Target, a TusA-related sulfurtransferase from Micromonospora: MQPVHAVVDAGGESWPRVRDVLERHCHRLPPGCVVELLTEDPVVPGEVGAWCAAGGAELLATDETGVPVVLRIRTGGSQHRQWNLED

Starting binder, a nanobody: QVQLQESGGGLVQAGGSLRLSCTTSGFTSSARSISWFRQAPGEEREFVGAINVYVGLEDYADSVKGRFTISRDNAKNTFYLQMNSLKTEDTAVYYCAKILFEIIINLRYEYGYWGQGTQVTVSS

Folding the sequences together gives this model.
Amino acid sequence: MQPVHAVVDAGGESWPRVRDVLERHCHRLPPGCVVELLTEDPVVPGEVGAWCAAGGAELLATDETGVPVVLRIRTGGSQHRQWNLED
Amino acid sequence: QVQLQESGGGLVQAGGSLRLSCTTSGFTSSARSISWFRQAPGEEREFVGAINVYVGLEDYADSVKGRFTISRDNAKNTFYLQMNSLKTEDTAVYYCAKILFEIIINLRYEYGYWGQGTQVTVSS
Repeated sequence: MQPVHAVVDAGGESWPRVRDVLERHCHRLPPGCVVELLTEDPVVPGEVGAWCAAGGAELLATDETGVPVVLRIRTGGSQHRQWNLED
Repeated sequence: QVQLQESGGGLVQAGGSLRLSCTTSGFTSSARSISWFRQAPGEEREFVGAINVYVGLEDYADSVKGRFTISRDNAKNTFYLQMNSLKTEDTAVYYCAKILFEIIINLRYEYGYWGQGTQVTVSS
């Protein structure tokens, strides 16, 4: 099991708030770090999945057996999407 | 919406003890972690301590280390701040705060919610 490097305990926060936290902080972690997101909002797990599919991070696992729902994501090496312009 | 409510403040003599409570409610699992802060009149809010039972971490300011202890009542989503050997310098409004984001590698915290505070007054 990969060690957890950061925890987002989001409770019932809406997806826009959660996305803002993830985007502000995930690029500060080295590539390959595991972020564990805890959510009680029924919309957030699907939105995280879509965000990951769009290239935000790699979705590793979703545990929906209880409350909160626990998602594990892995940070990528090129999370700066505009990186290829002049970075 | 997470709500935090502190209680247990009051007047206590120096050398005494007091136990504060922070009760959490809402959709959050904030019972897994909280921090305590305090603020004396005319001063900035000062970190007192934090607990995160999900990752098993405790952290205390040097000024309270060994005198204050944070604990949790698993059954009631309540956190406690046990304050022993109180000094007049501990006089302040005490706040609990919900940790929203924690970077375990370097103990960085981002707080999403704050309680309204409870007054602790330590008399000589």

The site centered on the target strand from A6 to D9, with a helix bearing V21, R24, H25 and R28 to one side and E36, L38 and E40 to the other. Residues are numbered sequentially along each chain, not by an antibody scheme. All structures and binding outcomes here were computed from models of the complex, and none was measured.

In the starting binder, CDR3 residues L100, E102 and I104 paired backbone to backbone with target D9, V7 and H5. Binder F101 packed between strand and helix, R32 and K98 formed salt bridges with target D9, and Y54 of CDR2 lay against target V7, E36 and L38. Each candidate was built on the best design up to that point, called the working design.

Swapped into the working design, S29->Y did not alter predicted binding. The CDR1 serine had hydrogen-bonded to target E40. Tyrosine bonded instead to target D9 and the G11 backbone and reached V67 and P68, but binder R32 lost its salt bridge to D9, possibly offsetting the gain. Serine stayed.

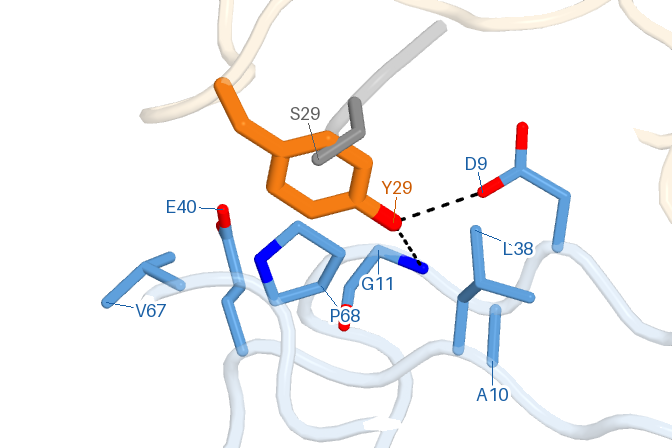
S29->Y, with the old side chain in gray, the new one in orange, and target residues including D9, G11, E40 and P68 in blue. Throughout, dashed lines are the polar contacts of just the one model drawn; the description keeps to bonds found in a majority of the models.

The modeled complex bearing S29->F was likely no tighter or looser than the working design's. Phenylalanine kept the backbone hydrogen bond to target E40 and replaced the hydroxyl's bond with packing, apparently an even trade. It was not kept.

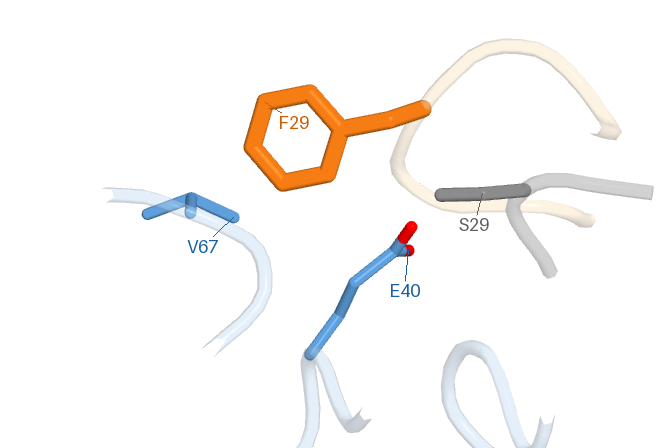
S29->F beside target E40 and V67, with the old binder laid onto the new pose.

The substitution S29->T had a neutral predicted effect and was set aside. Threonine retained a hydroxyl and a hydrogen bond to target E40 while also packing against it. Position 29 seemed to accept small polar and aromatic side chains alike.

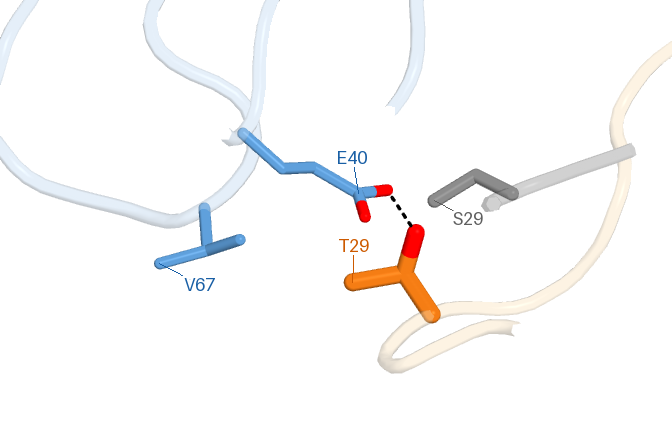
S29->T beside target E40 and V67, with the old binder superimposed on the new pose.

L100->N/F101->Y seemed to hurt predicted binding and was dropped. Binder L100 had paired with the target D9 backbone, and F101 had nestled among target A6, V8, V21 and H25. The candidate could not be placed reliably on the target, so its contacts were unknown. Added polarity may have suited this largely nonpolar patch poorly, but neither substitution was tested alone.

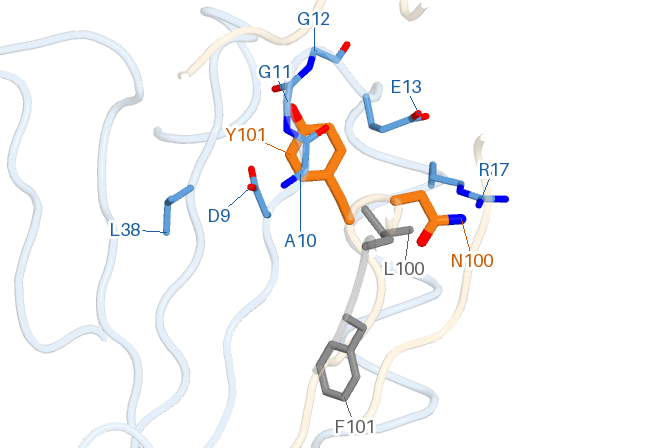
L100->N/F101->Y laid onto the earlier design's pose, near target D9, E13, R17 and L38.

For predicted binding, I103->D/I104->L was strongly beneficial, and this candidate became the working design. Binder I103 had rested on target L29, whereas aspartate only grazed H5, A6 and L29. Leucine at 104 preserved the backbone pairing with target H5 and the packing on V4 and H5, and added A6. Binder R32 exchanged its salt bridge to target D9 for a backbone hydrogen bond. The pair may have seated CDR3 better along the strand, although these modest shifts did not explain so large a gain or show which substitution supplied it.

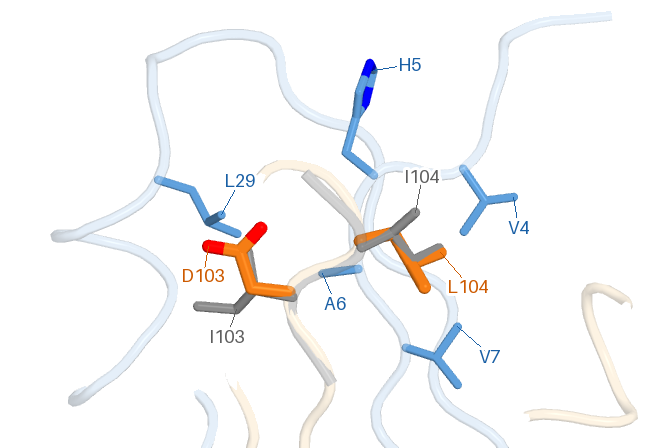
I103->D/I104->L with target V4, H5, A6, V7 and L29.

Introducing R108->E left predicted binding unchanged. The CDR3 arginine had been close to the like charge of target R28, and glutamate removed that pairing without making a stable contact of its own. The repulsion was probably minor, and arginine stayed.

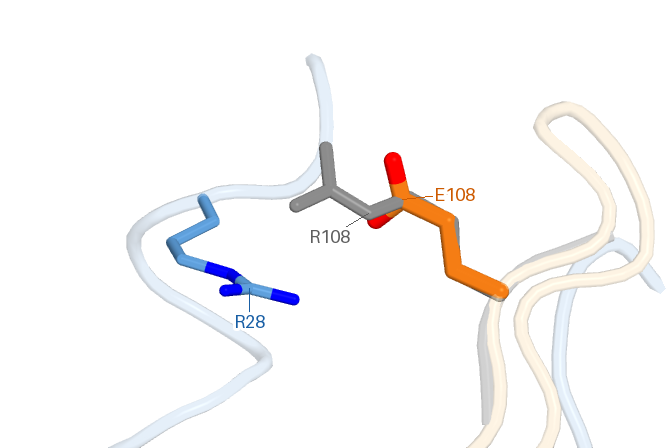
R108->E near target R28.

The complex bearing R32->Y was predicted to be tighter, and the substitution was carried forward. In CDR1, tyrosine kept the backbone hydrogen bond to target D9 and the packing on D9, L38 and P68, while giving up the salt bridge that arginine had by then formed with E40. An aromatic ring plausibly suited the leucine and proline surface better than a flexible, charged chain. Binder D103 also gained a hydrogen bond to target H5, and L104 reached target V7.

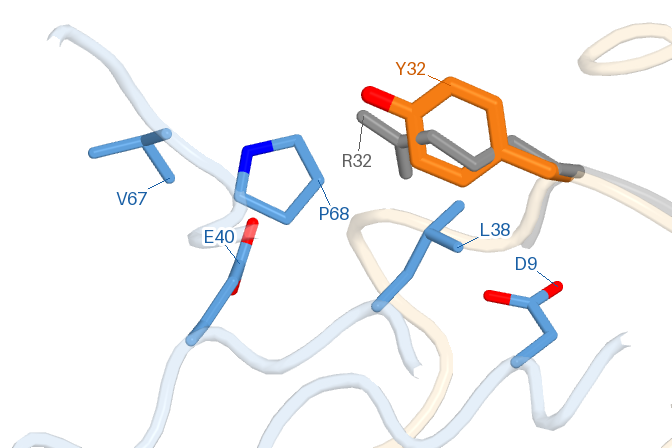
R32->Y with target D9, L38, E40, V67 and P68.

The predicted effect of F101->L was strongly unfavorable, so phenylalanine stayed. Leucine still met target V21 and H25 but traded A6 for V8. Binder Y54 lost both its hydrogen bond and its packing with target E36, and D103 lost its bond to target H5, although E110 gained a salt bridge to target R28. The larger, flat ring may have been needed to fill the space between strand and helix and hold the other loops in place.

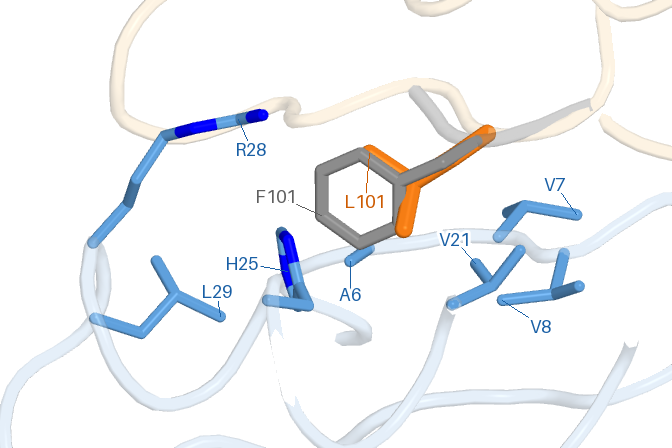
F101->L among target A6, V8, V21 and H25.

S29->Y/E102->I appeared neutral for predicted binding and was not adopted. Binder S29 by now only brushed target E40, while tyrosine packed on G11, G12 and E40 and hydrogen-bonded to E13. Isoleucine at 102 kept the backbone pairing with target V7 and added packing there. Binder S30, Y54 and D103 lost their hydrogen bonds to target E40, E36 and H5, perhaps canceling the gains.

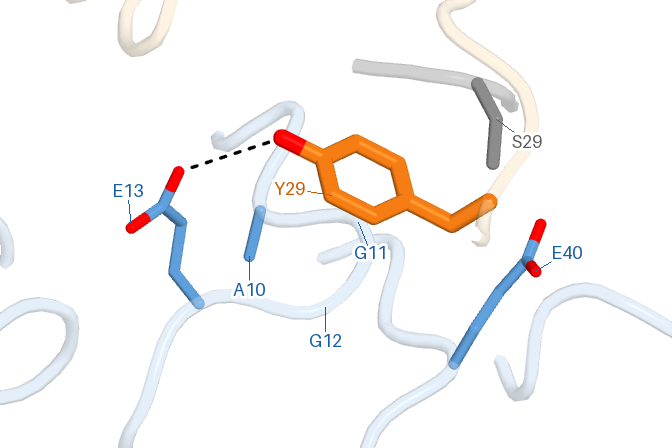
S29->Y with target A10, G11, G12, E13 and E40.

For predicted binding, R108->E was again neutral, now with binder Y32 in place. Glutamate came only marginally into contact with target R28, so reversing the charge produced no salt bridge. The working design was unchanged.

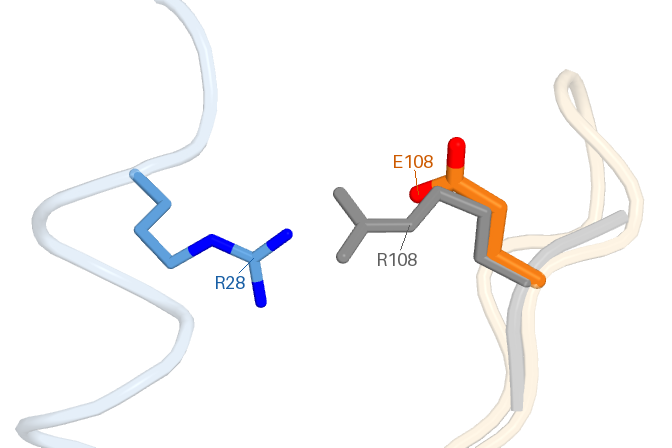
R108->E beside target R28.

Placed in the working design, S33->A/Y54->S severely impaired predicted binding and was rejected. Alanine kept the backbone hydrogen bond to target D9 but lacked the hydroxyl through which binder S33 had also bound it. Serine at 54 scarcely reached target E36 and L38, where tyrosine had packed on both and hydrogen-bonded to E36. Either loss could have mattered, and this candidate did not separate them.

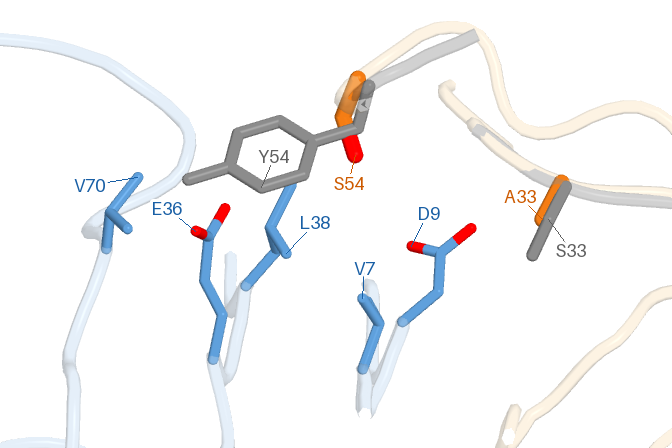
S33->A/Y54->S with target V7, D9, E36, L38 and V70.

With E102->I alone, the modeled complex was likely no different in strength, and glutamate stayed. Backbone pairing with target V7 persisted, and binder I102 and V55 both packed on that valine. Binder L104 lost contact with it, however, and Y54 and D103 lost their hydrogen bonds. Position 102 appeared to contribute mainly through its backbone.

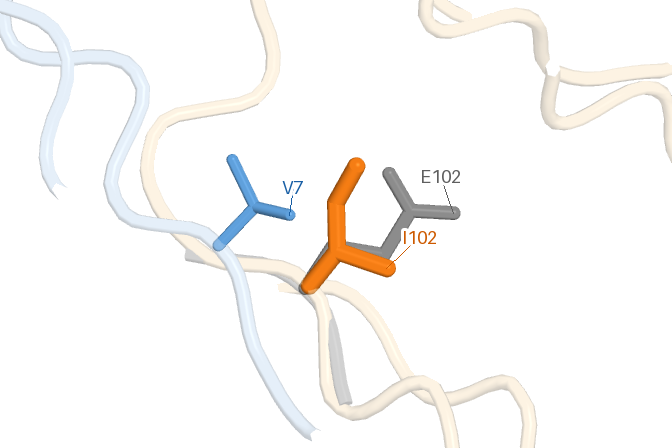
E102->I beside target V7.

The computed effect of I105->E on binding was neutral, and it was not kept. Both side chains lay against target H5, which suggested that this CDR3 contact did not require a hydrophobic residue.

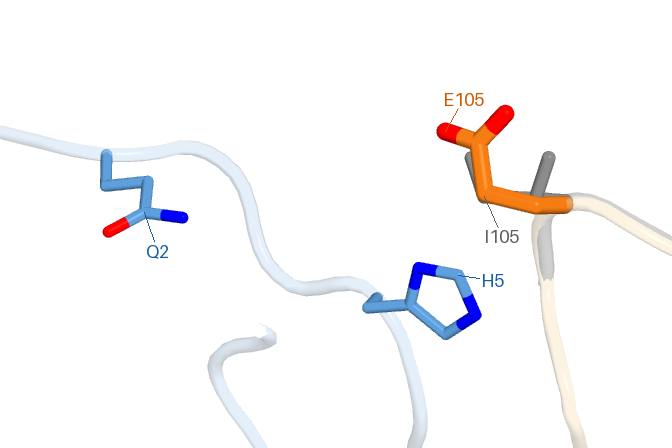
I105->E with target Q2 and H5.

S29->Y/N52->V seemed to weaken predicted binding and was discarded. In place of serine's glancing contact, tyrosine hydrogen-bonded to target D9, G11 and E40 and packed against P68. In CDR2, N52 had just touched target V7, and valine made no lasting contact. Because Y29 had been tolerated before, position 52 was the likelier cause, though N52->V was never isolated.

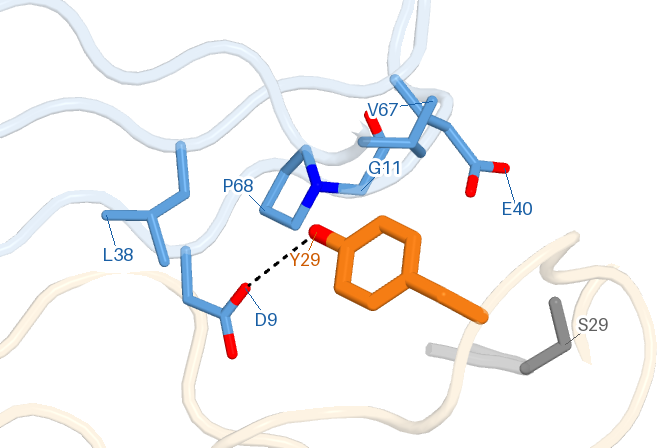
S29->Y near target D9, G11, E40 and P68, with the old binder laid onto the new pose.

For predicted binding, N52->R was highly detrimental, and asparagine stayed. Arginine lost the faint contact with target V7 and found no steady partner. Elsewhere, binder K98 lost its salt bridge to target D9, and Y54 and D103 lost their hydrogen bonds. Asparagine may have supported the shape of the binding loops, a role that neither a long cation nor a branched nonpolar residue would readily fill.

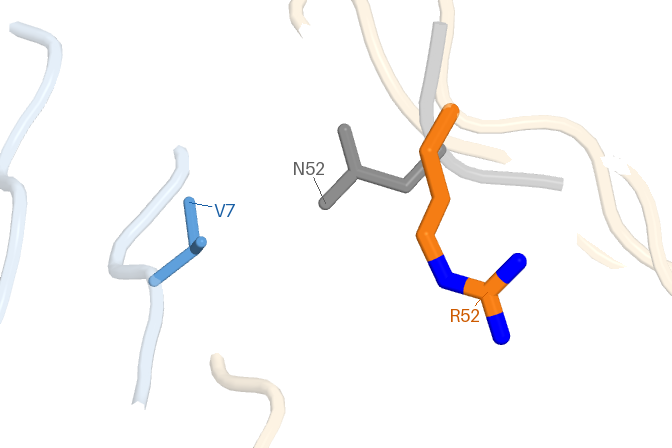
N52->R near target V7.

Combining E102->I/R108->E in the working design did not shift predicted binding. As before, isoleucine added packing on target V7 while binder Y54 and D103 lost their hydrogen bonds, and glutamate failed to engage target R28. Two individually neutral substitutions remained neutral together, and neither was carried forward.

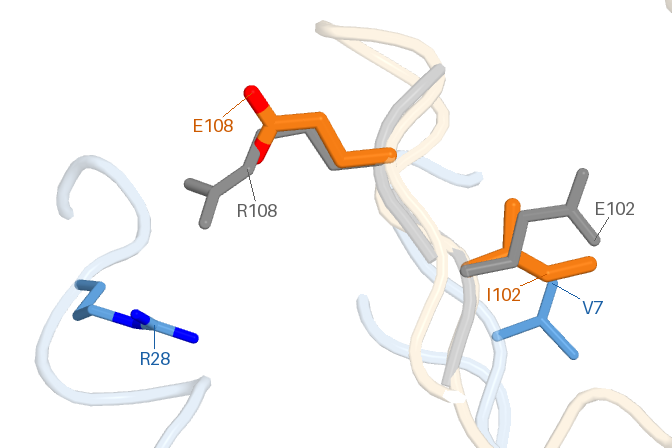
E102->I/R108->E with target V7 and R28.

The complex bearing Y54->I was predicted to be looser, so tyrosine stayed. Isoleucine still packed on target L38 but neither touched nor hydrogen-bonded to E36. Neutral candidates had also lost that hydrogen bond, so the ring's reach and packing against E36 were probably more important than its hydroxyl.

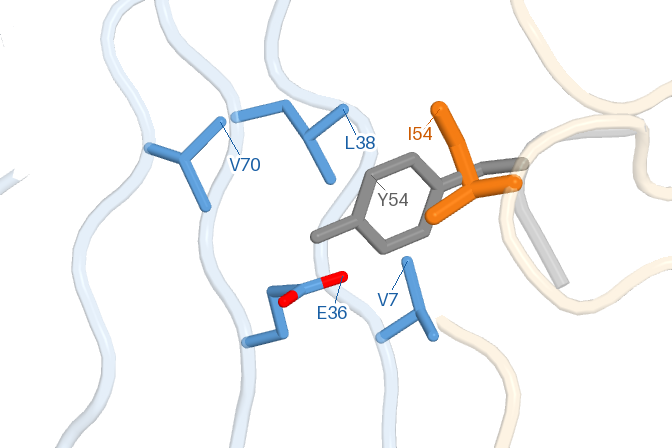
Y54->I with target V7, E36, L38 and V70.

The reversion D103->I had an unfavorable predicted effect, and aspartate was retained. Isoleucine recovered its packing on target L29 and gave up the hydrogen bond to H5. This isolated a contribution from D103, but the contacts did not fully explain it, since that bond had also disappeared in neutral candidates. Aspartate may have favored the loop's conformation or been better suited to partial solvent exposure.

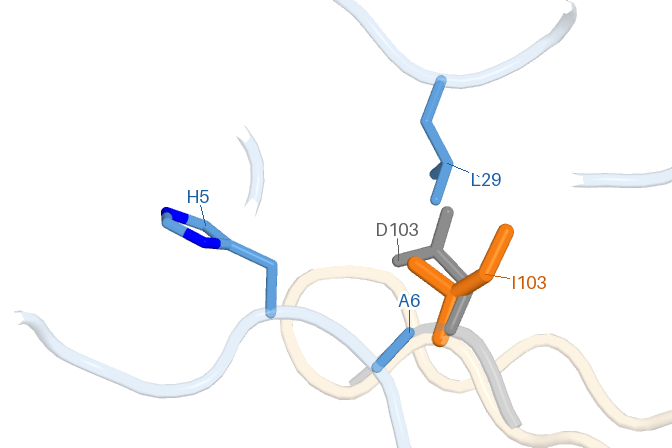
D103->I with target H5, A6 and L29.

L104->W/R108->W appeared to hurt predicted binding and was not kept. Tryptophan at 104 retained leucine's contacts and added target A6, while tryptophan at 108 removed the like charge near target R28 and packed on H25. Binder I105 also reached target L29 and P30, and D103 lost its hydrogen bond. The broader packing did not account for the decline. The bulky rings may have strained CDR3, but neither could be blamed individually.

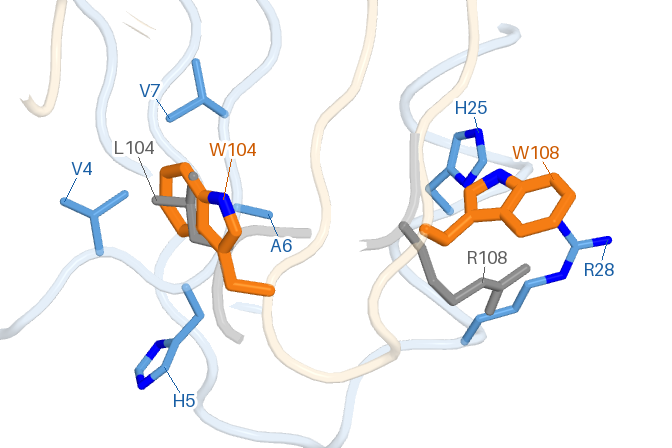
L104->W/R108->W with target V4, H5, A6, V7, H25 and R28.

The best design overall carried R32->Y/I103->D/I104->L and was predicted to bind far better than the starting nanobody, with a confidently modeled interface: QVQLQESGGGLVQAGGSLRLSCTTSGFTSSAYSISWFRQAPGEEREFVGAINVYVGLEDYADSVKGRFTISRDNAKNTFYLQMNSLKTEDTAVYYCAKILFEDLINLRYEYGYWGQGTQVTVSS

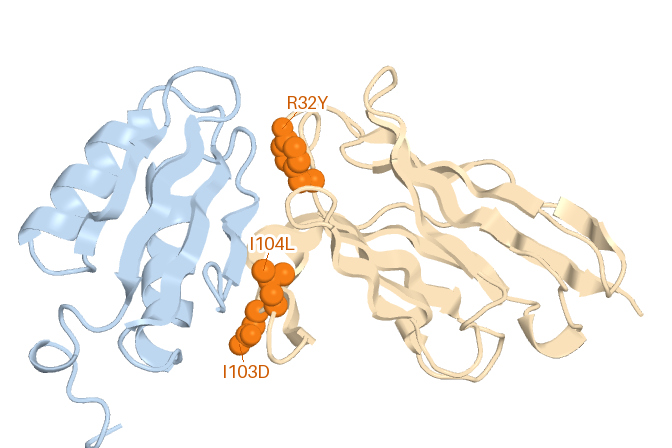
The whole final complex, with the target in pale blue, the binder in pale orange, and the R32->Y/I103->D/I104->L side chains as orange spheres.

The predictions favored a binder whose CDR3 ran along the target strand, pairing the backbones of positions 100, 102 and 104 with target D9, V7 and H5. Around that pairing they favored aromatic side chains: phenylalanine at 101 against target A6, V21 and H25, tyrosine at 32 over target L38 and P68, and tyrosine at 54 on target E36 and L38. Aspartate was preferred to isoleucine at 103, accompanied by leucine at 104, whose own contribution was never isolated. The best model also held target D9 with the hydroxyl of binder S33 and the charge of K98, and retained N52 despite its slight direct contact.

The predictions disfavored smaller side chains at binder positions 54 and 101, arginine at 52, a more polar pair at 100 and 101, and paired tryptophans at 104 and 108. The single substitutions tried at 29, 102, 105 and 108 brought no expected gain, even when they added contacts or removed a like charge. Those positions offered room for variation, provided the strand pairing, the aromatic packing and the polar contacts around target D9 were preserved.